The target is a CxxC motif-containing protein from Alkalibacter.

Target sequence: MGEIKKYTCVVCPKGCSLLVEKTKDEIIVTGQKCPRGVVYGKTEMTDPRRVITSTVAVAGGKEPITSVKTTAGVPKAQIFDVMSTINSVHLKSPCKRGDVIIKNINGTGADLVVTRSC

Starting nanobody, numbered sequentially along the chain: QVQLVESGGGSVQAGGSLRLSCAASGSLEYIGFMGWFRQAPGKEREGVAALDIFDGTTYYADSVKGRFTVSLDNAKNTVYLQMNSLKPEDTALYYCAAADPLAEPGIDEVNYRYWGQGTQVTVSA

Predicted starting complex, target first:
Amino acid sequence: MGEIKKYTCVVCPKGCSLLVEKTKDEIIVTGQKCPRGVVYGKTEMTDPRRVITSTVAVAGGKEPITSVKTTAGVPKAQIFDVMSTINSVHLKSPCKRGDVIIKNINGTGADLVVTRSC
Amino acid sequence: QVQLVESGGGSVQAGGSLRLSCAASGSLEYIGFMGWFRQAPGKEREGVAALDIFDGTTYYADSVKGRFTVSLDNAKNTVYLQMNSLKPEDTALYYCAAADPLAEPGIDEVNYRYWGQGTQVTVSA
């Protein structure tokens, strides 16, 4: 039979216990209470991703930092590389919530955006 | 890759109606929410309405509740924004956007990854 793993779904507060079975032709998810549990289980089994939230340096603003996030999950295996890129960012005031700092950061398909105007 | 193309913008007198369309194409499995955002001249972009593709849950800015309705045509992969009782303050460039299936729900632009080019809506007094 195929590979089977258990995950705790973090999409909602209920924390469903998912069973994910990967066979040669398909991935089957059970234990979910909503359709997003299926997406979560399949993603965790094949290409786990994480949204990154962090801070970056700001010159000329009221505060020396502001907050940033990725617009989508980046591959878990690339988190350290993406964090290295984020840590090199130096913004200049003014900046606005929603501003794209880096498009397609590290080739992940996610953008790095400002989450607090500075 | 997801591409979003807006249409249906134009000019209308206050009290009138318009319907915006946003056709999605490409890798549609990466879409869990579709939403509408707008930016008036000299103002920051703001969320207007959004729809959860999985269960149909809708989200609206307070300023448009009761006047705007977001809906989905699954067969055409198209989301609509029906705008009724339009006011001059609704004048803006309207953008369609899409977020991943696991994104935070709602109308916060920082969670939206794919964006259209925008369509202009002008409401004259």

All structures and outcomes described here are predicted by computation, and none has been measured.

## Round 1

F54W/D100E/N111R is applied to the starting design, the first template. Binder Phe54 in CDR2 lies against target Pro35, Arg36 and Val39; in CDR3, Asp100 grazes target Ala72 and Asn111 hydrogen-bonds to target Lys69. The variant ranks far lower. It cannot be placed reliably on the target, perhaps because the larger side chains crowd the interface.

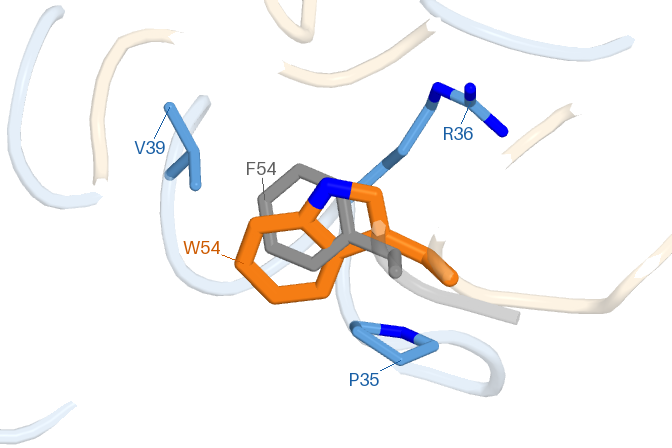
F54W beside target Pro35, Arg36 and Val39, with the old side chain gray, the new one orange and target residues blue. Dashes in these pictures mark polar contacts in a single prediction; only those that persist from model to model count as bonds in the text.

## Round 2

F54W/P101E pairs the same tryptophan with an edit at binder Pro101, which touches target Val39 and forms a backbone hydrogen bond with Arg36. Predicted affinity decreases sharply. No dependable binding mode emerges; a charge beside the nonpolar Val39 may be costly, as may the larger ring.

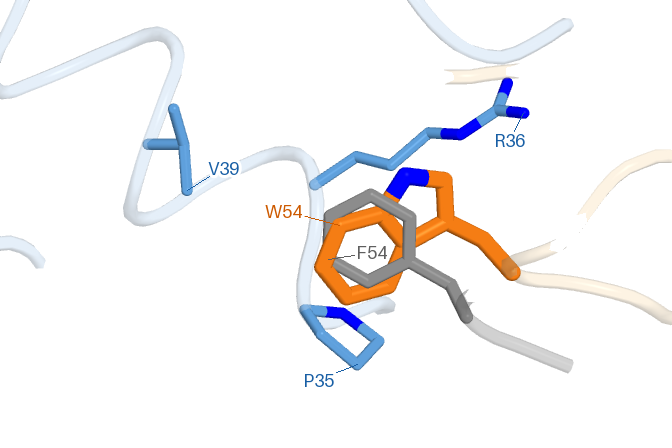
F54W near target Pro35, Arg36 and Val39.

## Round 3

D100S/L102I/D108V alters binder Asp100, near target Ala72; Leu102, against target Val39 and Tyr40; and Asp108, salt-bridged to target Arg97. This design comes out far behind in the prediction, with its placement unresolved. Valine cannot pair with arginine's charge, which is one possible cause.

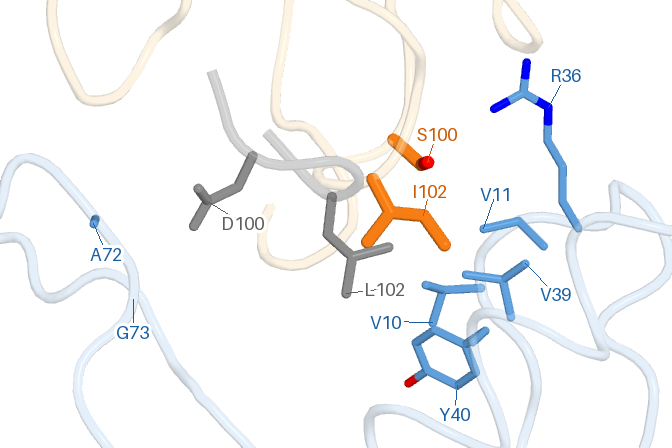
L102I and D100S with target Val39, Tyr40, Ala72 and Gly73.

## Round 4

F54V/V110R changes binder Phe54, on the target helix, and Val110, which nestles among target Lys69, Arg97, Val113 and Thr115 and makes a backbone hydrogen bond to Lys69. The pair is predicted to destabilize the complex severely. No credible pose results, plausibly because the new arginine would sit between two positive side chains.

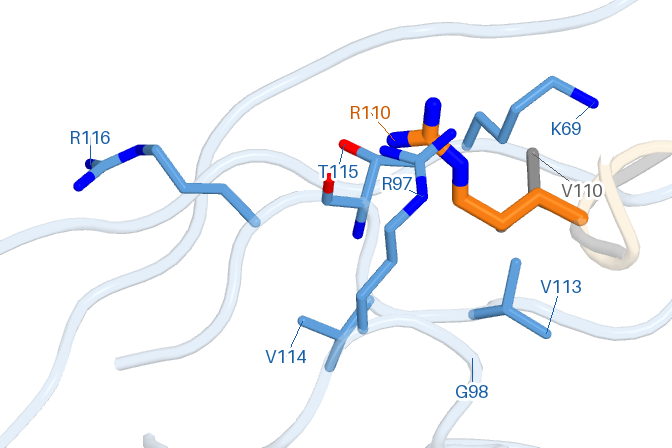
V110R laid onto the template's pose, among target Lys69, Arg97, Val113 and Thr115.

## Round 5

F54Y/D108N adds a hydroxyl to the binder ring facing target Pro35, Arg36 and Val39, and neutralizes the partner of target Arg97. The variant ranks lower. Tyr54 loses target Val39, Asn108 only brushes target Arg97, and binder Val110 also loses contact with that arginine. The missing salt bridge and reduced packing could both contribute.

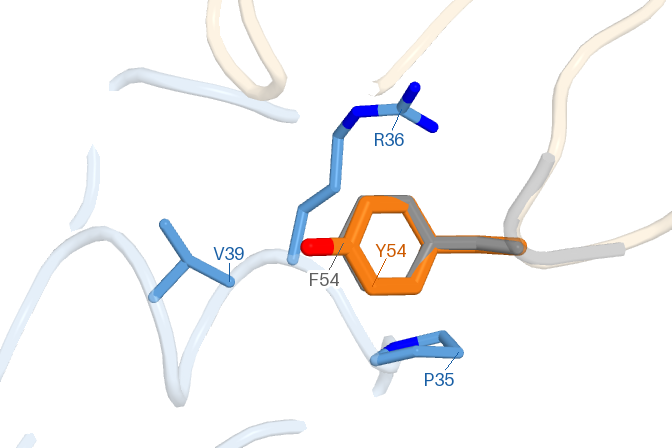
F54Y against target Pro35, Arg36 and Val39.

## Round 6

P101L/V110E/R113K replaces binder Pro101, beside target Arg36 and Val39; Val110, in the pocket by target Val113; and Arg113, which contacts target Ala72 and hydrogen-bonds to the backbone of target Gly109. The combination is predicted to be very harmful. Its geometry is uncertain, but burying glutamate in place of valine would likely be expensive.

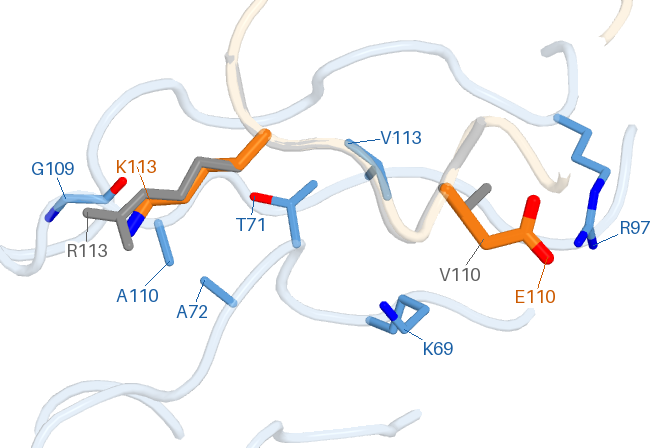
V110E and R113K overlaid on the template's pose, with target Lys69, Ala72, Gly109 and Val113.

## Round 7

E109N/R113Q puts neutral amides in place of binder Glu109, which rests on target Gly98, and Arg113, which reaches target Ala72 and Gly109. Predicted affinity increases, and this design becomes the template.

Asn109 only skims target Arg97 and Gly98, whereas Gln113 lies against target Thr71 and Ala72 and hydrogen-bonds to the Thr71 backbone. Binder framework residue Glu44 gains a hydrogen bond to target Ser117. The shorter glutamine may fit this uncharged loop better, although neither edit is tested alone.

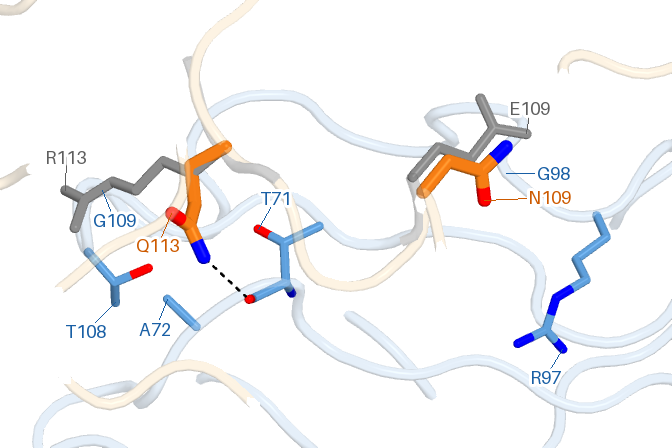
R113Q and E109N with target Thr71, Ala72, Arg97 and Gly98.

## Round 8

V110Q/N111Y/Q113A changes binder Val110 and Asn111, both in contact with target Lys69, and Gln113, bonded to target Thr71. The design ranks far below the new template and has no trustworthy pose. A polar group in the pocket and the removal of two hydrogen-bonding amides are plausible causes.

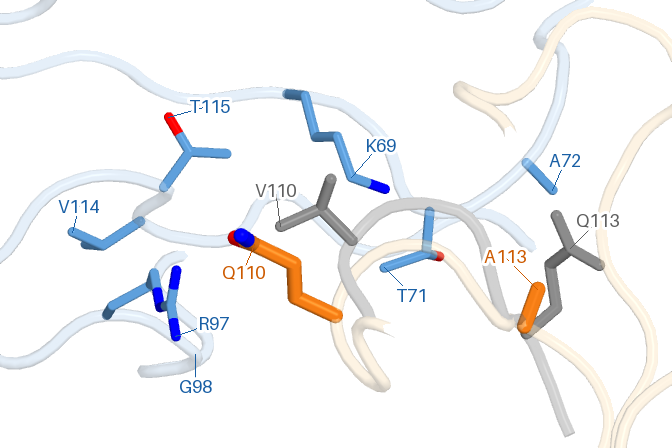
V110Q and Q113A with target Lys69, Thr71, Ala72 and Thr115.

## Round 9

D52A/D108E/Q113L edits binder Asp52 and Asp108, salt-bridged to target Arg36 and Arg97 respectively, and Gln113, beside target Thr71 and Ala72. A large decrease in predicted affinity follows. The new contacts are undefined, but alanine cannot form a salt bridge, nor leucine a side-chain hydrogen bond.

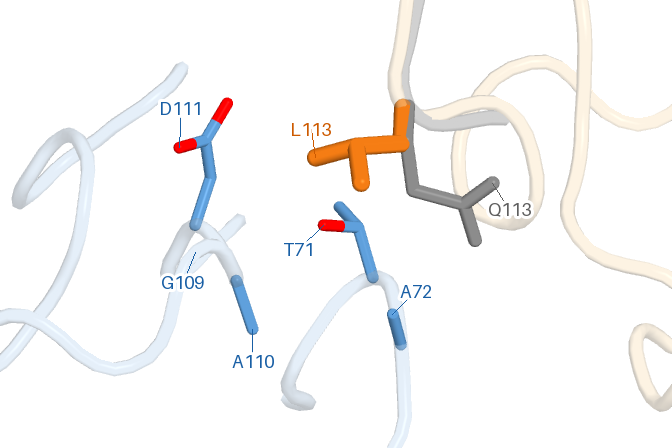
Q113L near target Thr71, Ala72 and Gly109.

## Round 10

D52E/D100I/A103W affects binder Asp52, paired with target Arg36; Asp100, lightly touching target Ala72; and Ala103, which has no consistent partner. The set is predicted to be strongly destabilizing. No reliable complex emerges, possibly because a longer acid and a bulkier CDR3 disturb the fit.

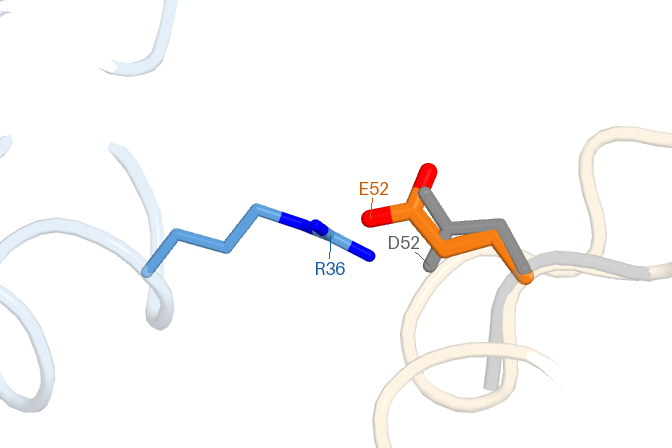
D52E superimposed on the template's pose, beside target Arg36.

## Round 11

D108Y/N109G/Y112W replaces the binder's salt bridge partner for target Arg97 and two marginal contacts, Asn109 by target Gly98 and Tyr112 by target Thr71. The prediction puts this variant far behind, without a settled orientation. Losing the charge pair may matter, and glycine may loosen the loop.

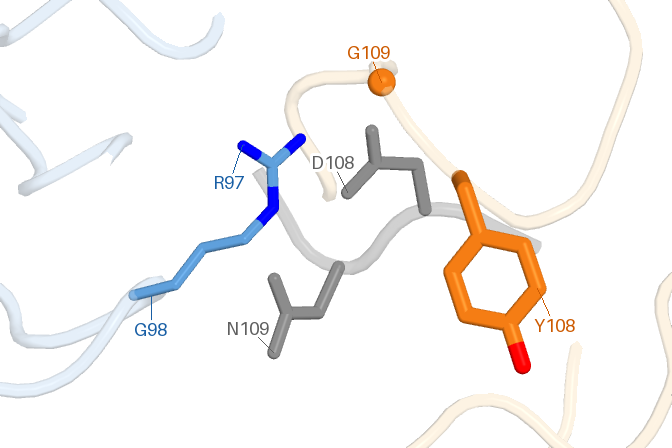
N109G and D108Y laid onto the template's pose, with target Arg97 and Gly98.

## Round 12

P101F/Y112I changes binder Pro101, next to target Arg36 and Val39, and Tyr112, which just reaches target Thr71. The design ranks higher and is carried forward as the template.

Phe101 spreads across target Val39, Tyr40 and Thr43, while Ile112 remains peripheral. Binder Glu44 trades target Ser117 for a salt bridge with Lys96, and binder Phe54 and Asp100 settle against target Val39 and Ala72 respectively. Binder Leu102 loses target Val39, and Gln113 its hydrogen bond to target Thr71. Broader coverage of the helix by the ring probably helps, though Ile112 may share the credit.

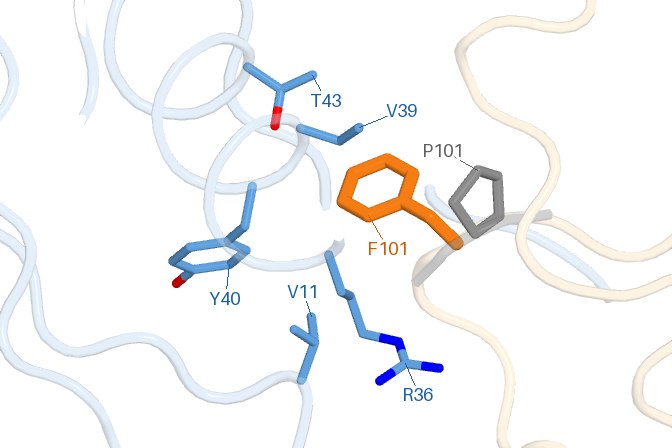
P101F with target Arg36, Val39, Tyr40 and Thr43.

## Round 13

D52G/L102I/D108E alters the binder aspartates paired with target Arg36 and Arg97, along with Leu102, now against target Tyr40 and Arg49. Predicted affinity decreases greatly. The pose shifts: Glu108 keeps its salt bridge and Ile102 meets target Arg49 and Val51, but Gly52 has no lasting contact. The lost pairing with target Arg36 may contribute.

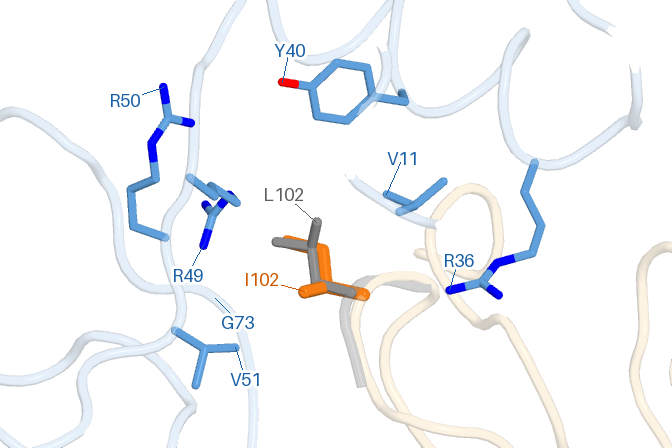
L102I among target Tyr40, Arg49 and Val51.

## Round 14

F101L/I112L substitutes leucine for binder Phe101, on target Val39, Tyr40 and Thr43, and for Ile112, at the edge of target Thr71. The variant ranks much lower and cannot be positioned with confidence. Nonpolar character alone may not replace a broad, flat ring, although the second edit could also affect the loop.

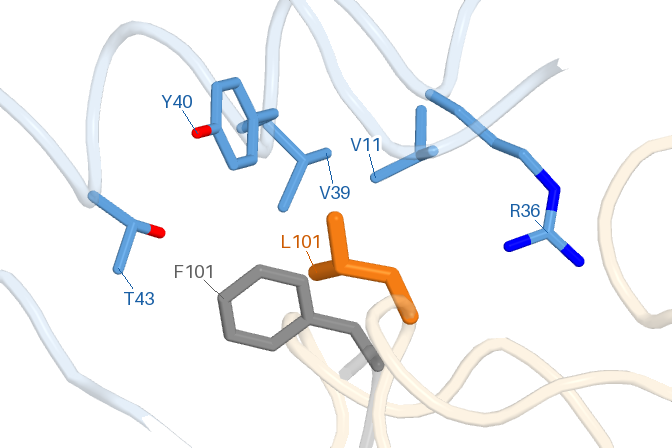
F101L facing target Val39, Tyr40 and Thr43.

## Round 15

D52I/F54I/L102V puts branched aliphatic residues at binder Asp52 and Phe54, both contacting target Arg36, and at Leu102, by target Tyr40 and Arg49. Together they are predicted to be highly harmful. Ile52 loses the salt bridge, Ile54 no longer reaches target Val39, and Val102 merely grazes target Val51 and Gly73. Both charge pairing and packing appear to suffer.

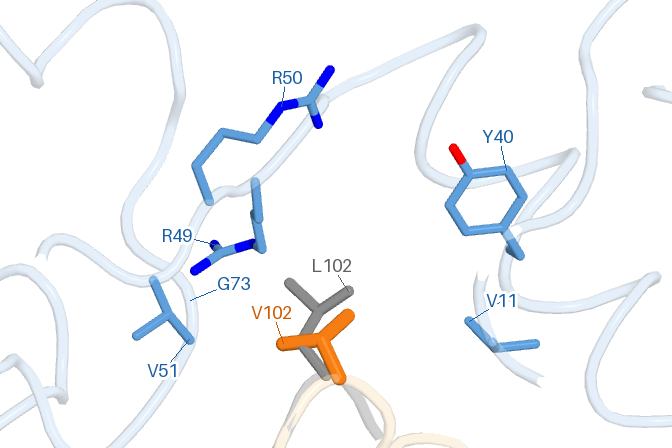
L102V with target Tyr40, Arg49, Val51 and Gly73.

## Round 16

L102E/D108Y changes binder Leu102, against target Tyr40 and Arg49, and Asp108, paired with target Arg97. This design falls far behind in the prediction, with no clear binding mode. Despite nearby target arginines, position 102 may need nonpolar bulk, and tyrosine cannot preserve the salt bridge.

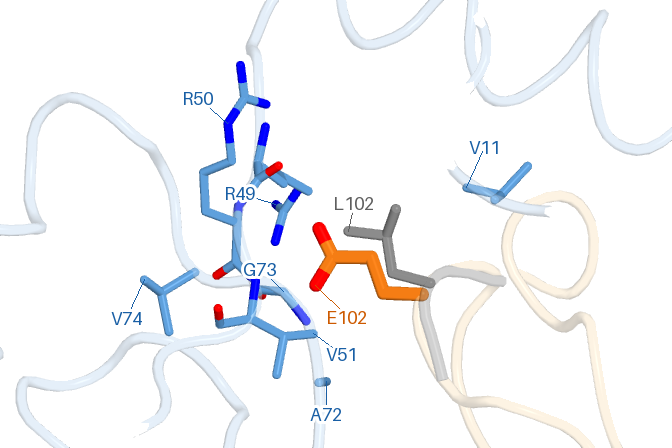
L102E overlaid on the template's pose, near target Arg49, Arg50 and Val51.

## Round 17

Y30L/G32A/V110I edits CDR1 residues Tyr30, which brushes target Thr43, and Gly32, now without a steady partner, plus binder Val110 in its pocket. The edits are predicted to stabilize the complex, and the variant becomes the template.

Leu30 meets target Arg49, Ala32 meets target Arg36, and binder Leu102 gains target Arg50. Ile110 keeps valine's partners and backbone hydrogen bond. Small gains in nonpolar contact at several sites may add up, but their shares cannot be separated.

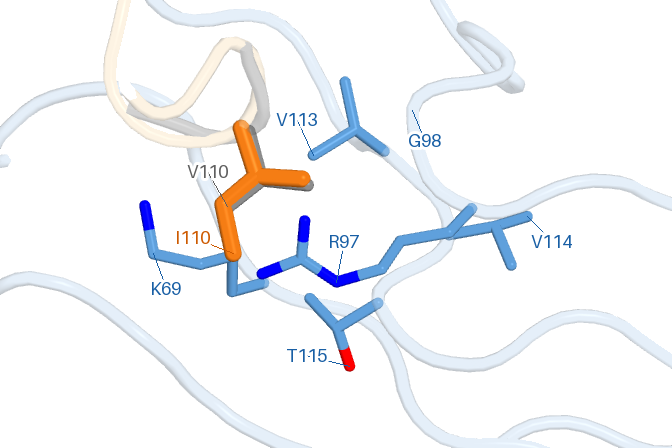
V110I among target Lys69, Arg97, Val113 and Thr115.

## Round 18

F101D/I112V replaces binder Phe101, which covers target Val39, Tyr40 and Thr43 and has a backbone hydrogen bond to Arg36, and Ile112, slightly touching target Thr71. The result ranks far lower. Its pose is indeterminate; a short, charged side chain probably suits this largely nonpolar helix face poorly.

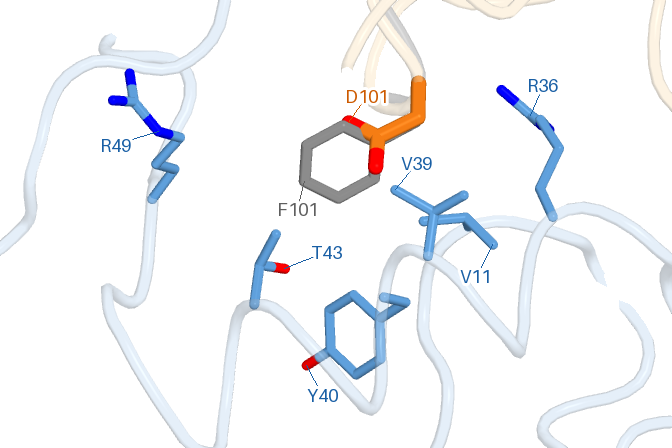
F101D laid onto the template's pose, with target Arg36, Val39, Tyr40 and Thr43.

## Final design

The best design comes from round 17 and carries Y30L/G32A/P101F/E109N/V110I/Y112I/R113Q. It ranks far higher than the start, and its interface is predicted with confidence.

Final sequence: QVQLVESGGGSVQAGGSLRLSCAASGSLELIAFMGWFRQAPGKEREGVAALDIFDGTTYYADSVKGRFTVSLDNAKNTVYLQMNSLKPEDTALYYCAAADFLAEPGIDNINIQYWGQGTQVTVSA

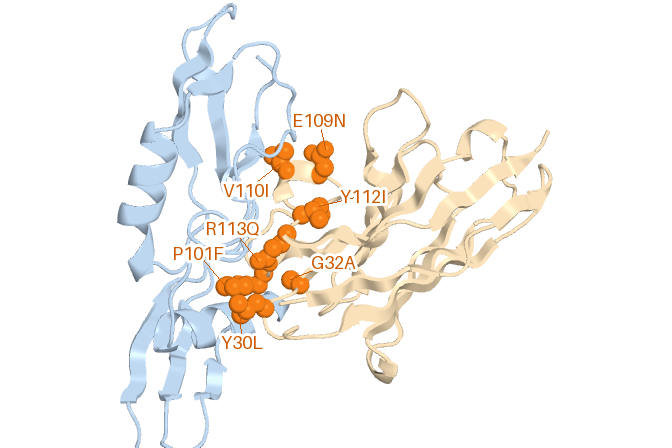
The final complex, with the target pale blue, the binder pale orange and side chains that differ from the start as orange spheres.

## What the predictions favor

Because every round combines edits, preferences at single positions are inferences. On the target helix, the predictions favor phenylalanine at binder positions 54 and 101, with binder Ala32 and Phe33 against target Arg36. Leucines at binder positions 30 and 102 cover the adjoining target loop around Arg49.

Across the interface, binder position 110 favors valine or isoleucine against target Val113 and Thr115. Polar contacts surround it: binder Asp108 with target Arg97, Asn111 with target Lys69, and Glu44 with target Lys96. Binder Asp100 and Gln113 hydrogen-bond to the target backbone at Gly73 and Gly109, while binder positions 109 and 112 accept some change.

The predictions disfavor designs with charged or polar residues at binder position 110, acids or leucine at 101, or any of the tested replacements for Phe54, Leu102 and Asp108. Binder Asp52 also seems worth keeping, since every design lacking it ranks far lower, although its salt bridge is not among the final contacts. Overall, they favor extending nonpolar contact while preserving the short acidic side chains near the target's arginines.